Mutating a minibinder against a RimI-like acetylase

The target is the ribosomal protein S18 acetylase RimI-like enzyme from Azospirillaceae.

Target sequence: MKTPAPAPRPRPATPADLEALLALEKLCFEFNRMGRRSFRRLLERPSAHILVIDGADGTLAASAVLLSRQGTRGMRLYSLATHPDLRGRGLAKAMVAAALELVRATGHQWLSLEVHPENDAARALYERLGFHQTSVEEDYYADGSHAFRLRRYVG

Starting minibinder: MELTEEMKSALKSEAVVDVFIAIDFGDLDDDEDDEEYRKIRSLLLDENGNPTDFYYYVRSLIRERRVQ

This is the structural model for those sequences.
């Protein structure tokens, strides 16, 4: 009996991943997709980091976009997308672990994200991954809804 | 909020996310020569560079959906 092949580890994206990133975006989001210009810029910016997990035959199983600004102590998880057919396999957990290593390697102190109060599944996931709520951002959404800001410290 | 036809058109464009991200990073000068980019920026920022109601509407659509 052969053991299952280990899941590919998250790695930094390169410009060669551009088309696969666009394809994954199209599968994961219906509105407000990041386009070719956004990904090209994010791949080139020092303040942005894209991590990917390889899928089959040149596809991507997951991607994450992390953002920082000069002089800040934290990085923000702006986007995390998992191929719809591959959810439930620990890919989000693996990606968050890799993101936390990047936070540490770049000298930052935490990884943060914003989540809608009604998104119970995301809140439960990130709590299990060691995030805790640090603040509420009033009037965050156009409809007046607030956002929960969560952090995971790396120290 | 009431969406104008320009706002509806912008929401169908991949450039709206690109412009939103550039504003959020404070990196506003990268695409000064692109007419679509400038038009979308004028919907997201007022004449003084402050976020409009449309900016916050786009923010809610993008950020609510981006972390799965």
């Amino acid at each position: 009996m052969k053991t299952p092949a280990p899941a590919p580890r998250p790695r930094p994206a390169t410009p060669a991943d551009l088309e696969a990133l666009l394809a994954l975006e199209k599968l994961c989001f219906e509105f407000n997709r990041m386009g070719r210009r956004s990904f090209r810029r994010l791949l080139e910016r020092p303040s942005a980091h894209i991590l990917v997990i390889d899928g089959a035959d040149g596809t991507l199983a997951a991607s994450a976009v992390l953002l920082s600004r000069q002089g800040t102590r934290g990085m923000r998880l702006y986007s995390l997308a998992t191929h719809p057919d591959l959810r439930g396999r620990g890919l989000a957990k693996a990606m968050v672990a890799a993101a936390l290593e990047l936070v540490r390697a770049t000298g930052h102190q935490w990884l943060s994200l914003e989540v809608h109060p009604e998104n119970d599944a995301a809140r439960a996931l990130y709590e299990r991954l060691g995030f805790h709520q640090t603040s509420v951002e009033e009037d965050y959404y156009a409809d007046g809804s607030h956002a929960f800001r969560l952090r995971r410290y790396v120290g | 909020m009431e969406l104008t036809e320009e706002m509806k058109s912008a929401l169908k464009s991949e450039a709206v996310v690109d412009v939103f991200i550039a504003i959020d990073f404070g990196d506003l000068d990268d695409d000064e020569d692109d007419e679509e980019y400038r038009k979308i920026r004028s919907l997201l920022l007022d004449e003084n560079g402050n976020p409009t109601d449309f900016y916050y509407y786009v923010r809610s659509l993008i950020r609510e959906r981006r972390v799965q």

All structures and binding effects here are computed predictions, not measurements.

The first mutant combines I21→V in the binder's second helix with R63→M in its fourth, and the predicted consequence is much stronger binding. Position 21 stays against target M34 and trades target Y78 for L42. Binder R63 hydrogen bonds to target Y140 but sits close to the target's positive R76, whereas the neutral methionine rests on Y78. Relieving that repulsion plausibly helps, though neither mutation is tested alone. Both carry forward into the running best.

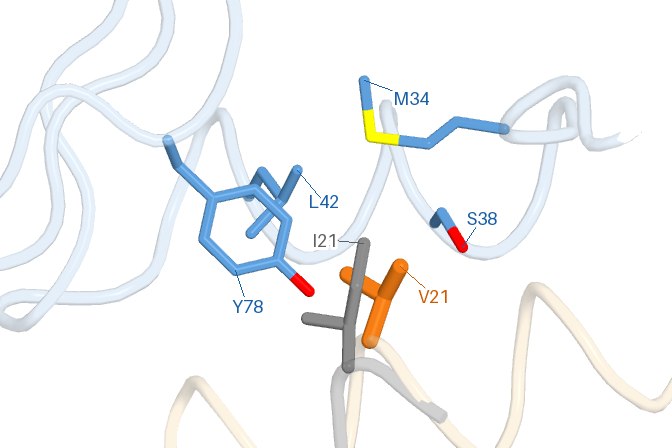
I21→V among target M34, S38, L42 and Y78, with the old side chain gray, the new one orange and target residues blue. Each close-up shows one of several predicted models, with close polar atoms joined by dashes; the discussion ignores those that don't recur across predictions.

On the next prediction, V21→R with Y37→D would make binding much weaker. The arginine hydrogen bonds to the backbone of target N32 but leaves L42, and binder V17 loses its packing on target N32, R33 and M34. In the third helix, position 37 swaps packing on target R37 for a salt bridge. A long, charged residue at 21 may disrupt more than these polar contacts repay.

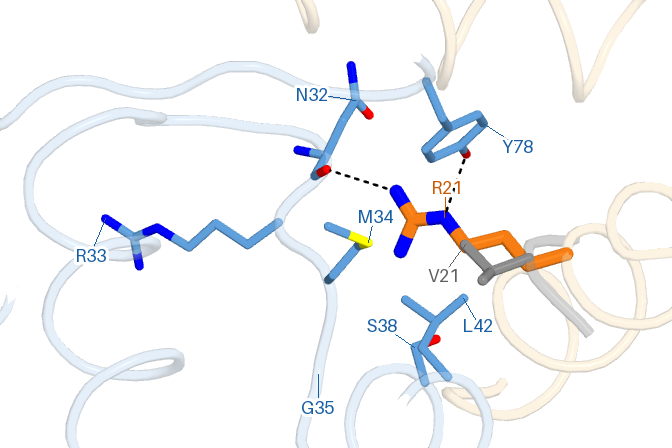
V21→R with target N32, M34, L42 and Y78.

The F25→W and E64→R mutations together compromise predicted affinity. Binder F25, in the second helix, lies among target L42, S47, A48, V65, L67 and Y78. Tryptophan reaches target R41 and R45 but gives up V65 and Y78, and binder D24 loses Y78 too. The larger ring may fit this mostly nonpolar patch poorly, and a new salt bridge from binder R64 to target E118 does not rescue the pair.

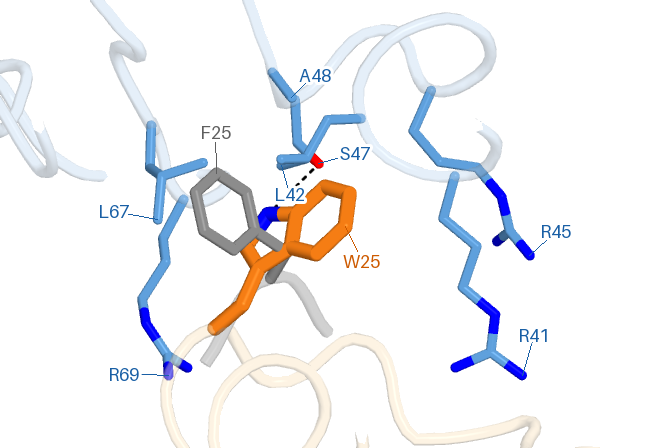
F25→W with target R41, L42, R45, S47 and L67.

For R66→E, the expected effect on affinity is severely detrimental. This arginine, in the binder's tail, forms a salt bridge with target E25, packs against F29 and M34, and hydrogen bonds to S79 and the N32 backbone. With glutamate, the binder cannot be placed reliably. Reversing the charge beside E25 is a likely cause.

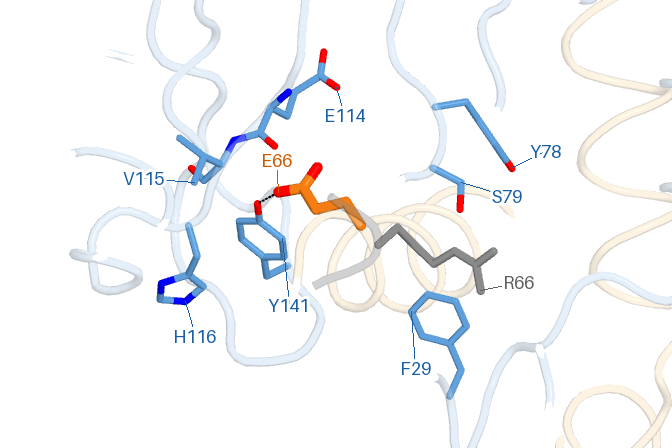
R66→E with target F29, Y78, S79 and E114.

Judged against the running best, the mutant with V67→I and Q68→V has about the same modelled hold. Isoleucine keeps target L77, S79 and Y126 and adds L80. The terminal glutamine only grazes the target, while valine meets its F29 and R87 and makes backbone hydrogen bonds to L80 and T82. Extra contacts need not improve a design, and neither mutation is kept.

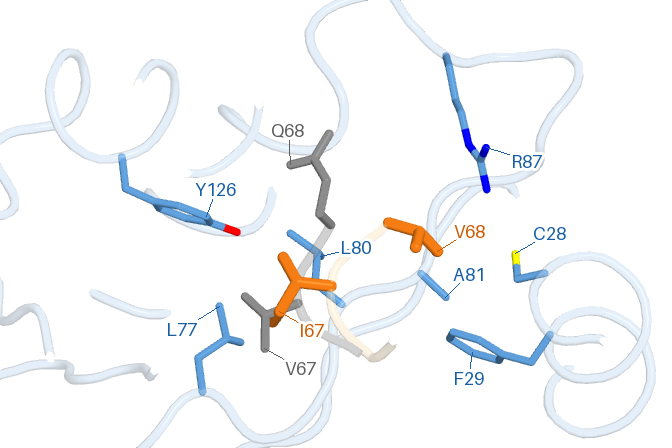
V67→I and Q68→V with target F29, L77, L80, R87 and Y126.

The predicted consequence of D18→Q is greatly weakened binding. From the second helix, the aspartate hydrogen bonds to target S38 and the backbone of G35, and the glutamine mutant has no dependable bound arrangement. A short carboxylate probably suits this spot, where a target loop runs into a helix.

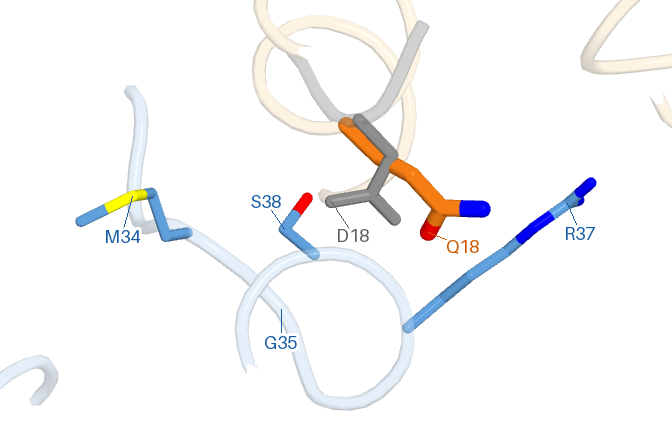
D18→Q with target M34, G35, R37 and S38.

As modelled, F25→V would make binding little different. Valine keeps the backbone hydrogen bond to target S47 but leaves the ring's nonpolar patch for R41 and R45. Binder V21 and A22 pick up target S38 and R41, respectively, which may compensate. The ring therefore looks dispensable here, although the running best keeps F25.

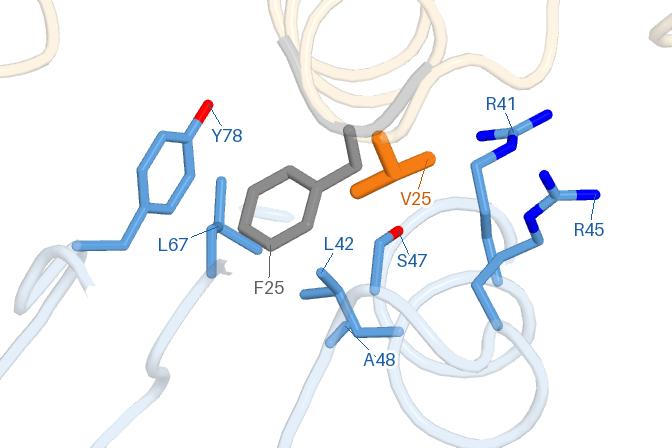
F25→V with target R41, L42, R45, S47 and Y78.

The V21→E mutation badly compromises computed affinity. Glutamate still touches target M34 and gains hydrogen bonds to S38 and Y78, but loses L42, while binder D24 loses its bonds to target R69 and Y78. Together with the arginine mutant, this suggests that a charge of either sign sits poorly at position 21.

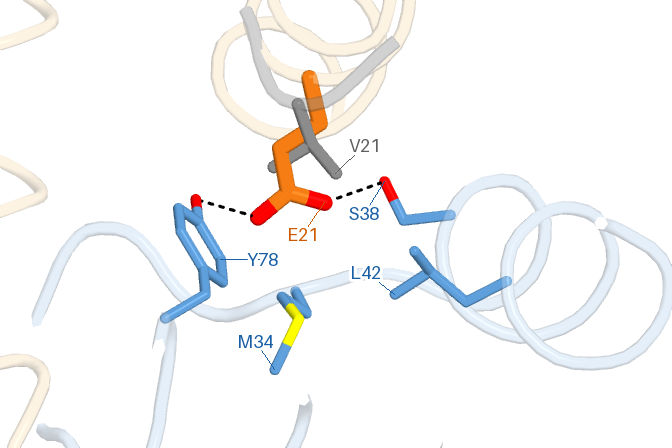
V21→E with target M34, S38, L42 and Y78.

The expected effect of D27→I on affinity is beneficial. In the loop after the second helix, aspartate forms salt bridges with target R41 and R45. Isoleucine packs against both instead, and binder D31 takes up a bridge to R41. Arginine has a hydrocarbon stem as well as a charged tip, which may explain why a nonpolar partner works. I27 joins the running best.

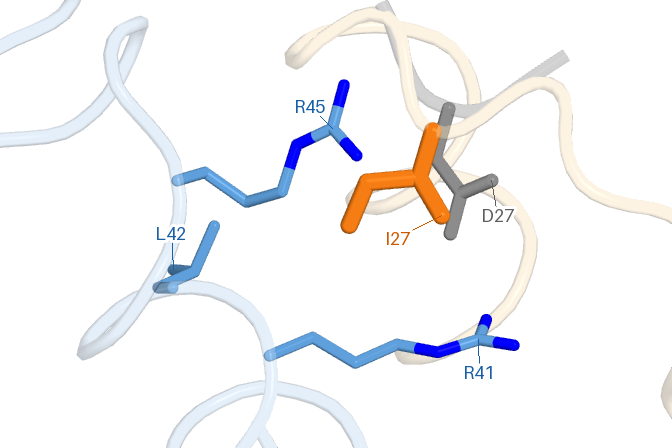
D27→I with target R41, L42 and R45.

Against that design, A22→Y with E32→Y gives a predicted hold that is neither firmer nor looser. In the second helix, tyrosine 22 turns a faint touch on target R41 into real packing, while loop position 32 has no lasting target contact either way. Neither is carried forward.

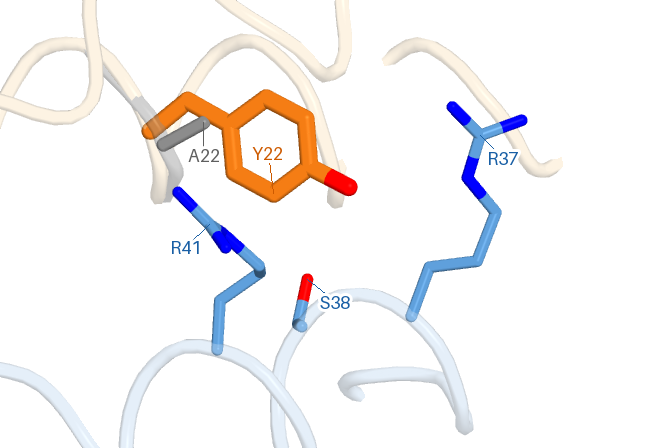
A22→Y with target R37, S38 and R41.

Pairing E32→L with R59→A results in greatly weakened predicted binding. Binder R59, in the fourth helix, forms a salt bridge with target E137 and lies against Y140, and the mutant finds no reliable placement. Since binder E32 has no stable target partner, losing the arginine is the likelier cause, though it is not isolated.

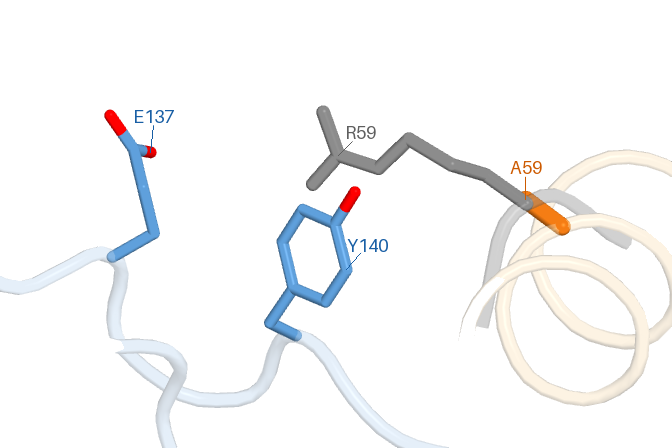
R59→A with target E137 and Y140.

By the next prediction, D31→Y with E64→Q would make binding far weaker. Both sit in binder loops. Position 31 exchanges its salt bridge to target R41 for packing on R37, and position 64 moves from target N32 and Y141 to F31. Binder V21 also loses target M34, and binder D24 loses target Y78, so the disturbance seems to reach the second helix.

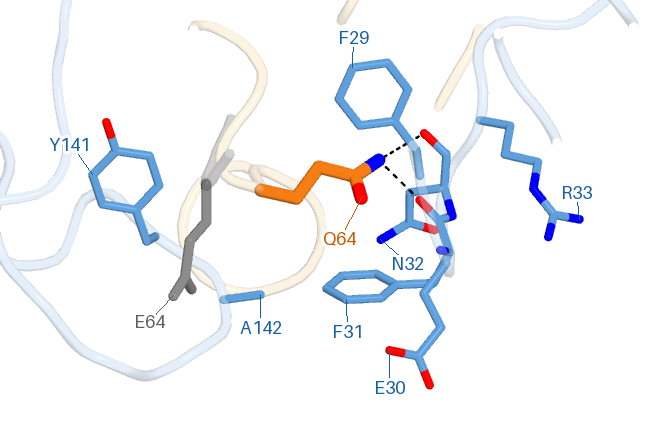
E64→Q with target F31, N32 and Y141.

The F20→H and I62→V mutations together boost predicted affinity. Position 20, in the second helix, only brushes target Y78 before and after. Position 62, in the fourth, keeps its backbone hydrogen bond to target N32 but stops packing there. Elsewhere, binder L28 gains a backbone hydrogen bond to target R41 while other contacts come and go. The contacts do not clearly explain the gain. Both mutations enter the running best.

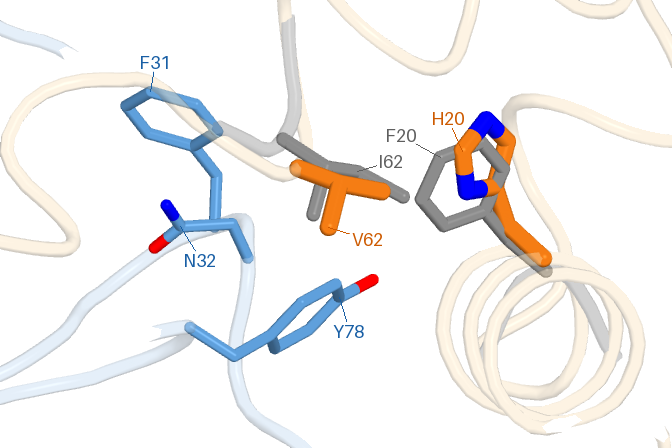
F20→H and I62→V with target F31, N32 and Y78.

For F25→D with M63→W, the computed effect on affinity is strongly detrimental. The original ring occupies the patch around target L42 and L67, and the methionine lies on target Y78 and Y140. The mutant has no trustworthy bound structure. Either a charge in that patch or excess bulk at 63 could be responsible.

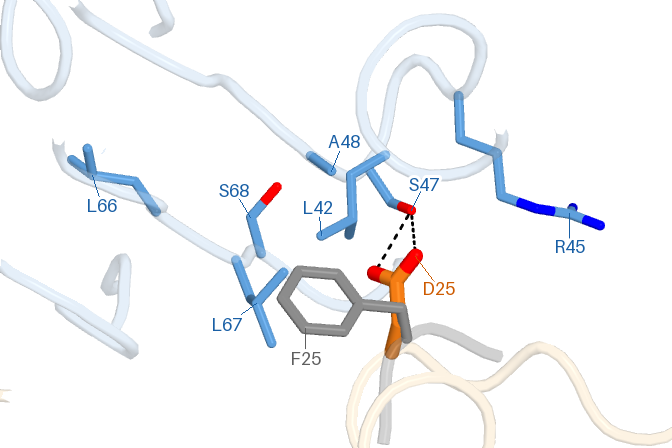
F25→D with target L42, R45, S47, A48 and L67.

Compared with the running best, D18→E with E64→F has a far looser modelled hold. Binder D18 bonds to target G35 and S38, and binder E64 touches target F31 and N32, but the mutant's placement is too uncertain to assign contacts. The glutamine result hints that side chain length matters at 18, although the phenylalanine may share the blame.

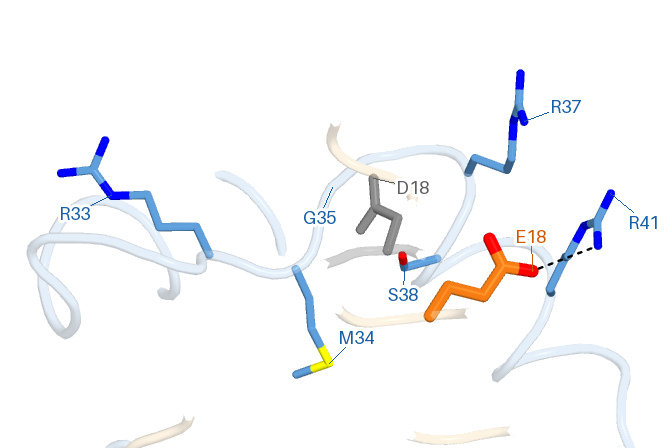
D18→E with target G35, R37, S38 and R41.

The predicted consequence of D33→E with S60→H is much weaker binding. Loop position 33 makes no steady contact in either form. In the fourth helix, histidine keeps serine's contact with target Y141 but loses A142, and binder F25 and L28 lose their backbone hydrogen bonds to the target. The larger residue may shift the whole binder.

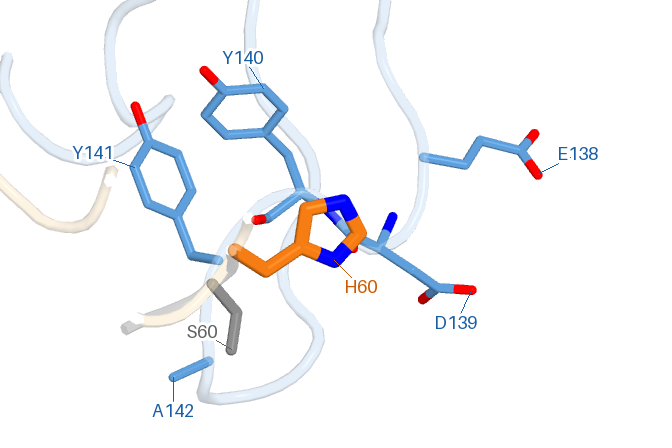
S60→H with target Y140, Y141 and A142.

On this prediction, A22→T with V67→Q would make binding far weaker. Threonine merely skims target R41, where alanine has no stable contact. In the tail, valine packs against target L77, Y78 and S79, while glutamine only brushes these and their neighbours. Given that isoleucine is tolerated in an earlier pair, lost nonpolar packing at 67 is a reasonable explanation.

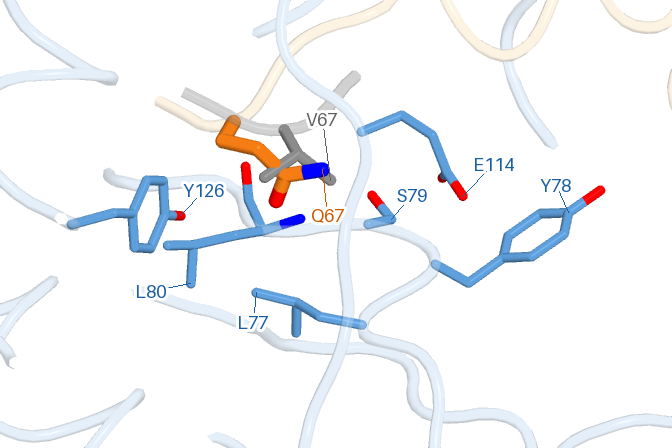
V67→Q with target L77, Y78, S79, L80 and Y126.

The F25→L and I27→D mutations sharply compromise expected affinity. Leucine retains only target L67 from the ring's contacts and adds R41. Aspartate restores the salt bridges to target R41 and R45, but binder L28 loses its bond to R41 and binder R59 loses target E137. Reversing the helpful D27→I probably contributes, and leucine's share is unknown.

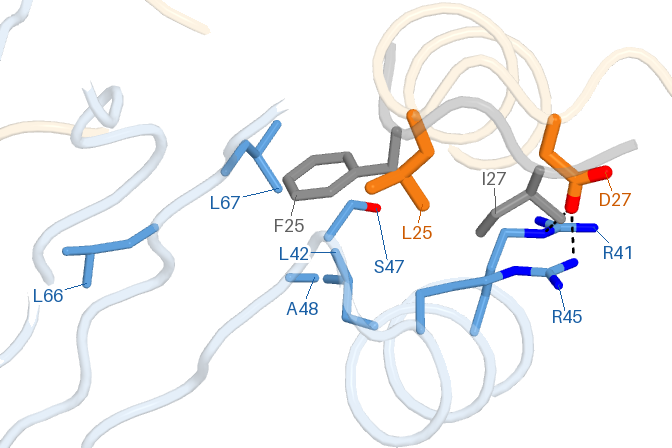
F25→L and I27→D with target R41, L42, R45, S47 and L67.

The best design overall carries F20→H, I21→V, D27→I, I62→V and R63→M, and is predicted to bind far better than the start, with a confidently modelled interface.

Final sequence: MELTEEMKSALKSEAVVDVHVAIDFGILDDDEDDEEYRKIRSLLLDENGNPTDFYYYVRSLVMERRVQ

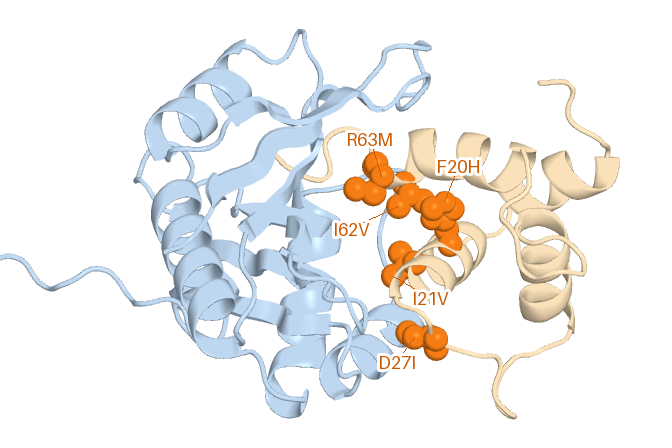
The final complex, with the target pale blue, the binder pale orange and side chains that differ from the start as orange spheres.

In the binder's second helix, the predictions favor aspartate at 18 for target G35 and S38, a small nonpolar residue at 21 for target M34, and D24 left in reach of target R69 and Y78. Phenylalanine at 25 covers the target's L42 and L67 patch, though valine does about as well. At 27, isoleucine is favored over aspartate despite facing target R41 and R45.

Toward the binder's C terminus, they favor arginine at 66 for target E25 and probably at 59 for target E137. On the evidence of paired mutations, they also favor a small residue at 60, methionine at 63, a branched nonpolar residue at 67, and V62 together with H20. The clearest things to avoid are glutamine at 18 and glutamate at 21 or 66, along with new contacts that come at the expense of the second helix's existing ones.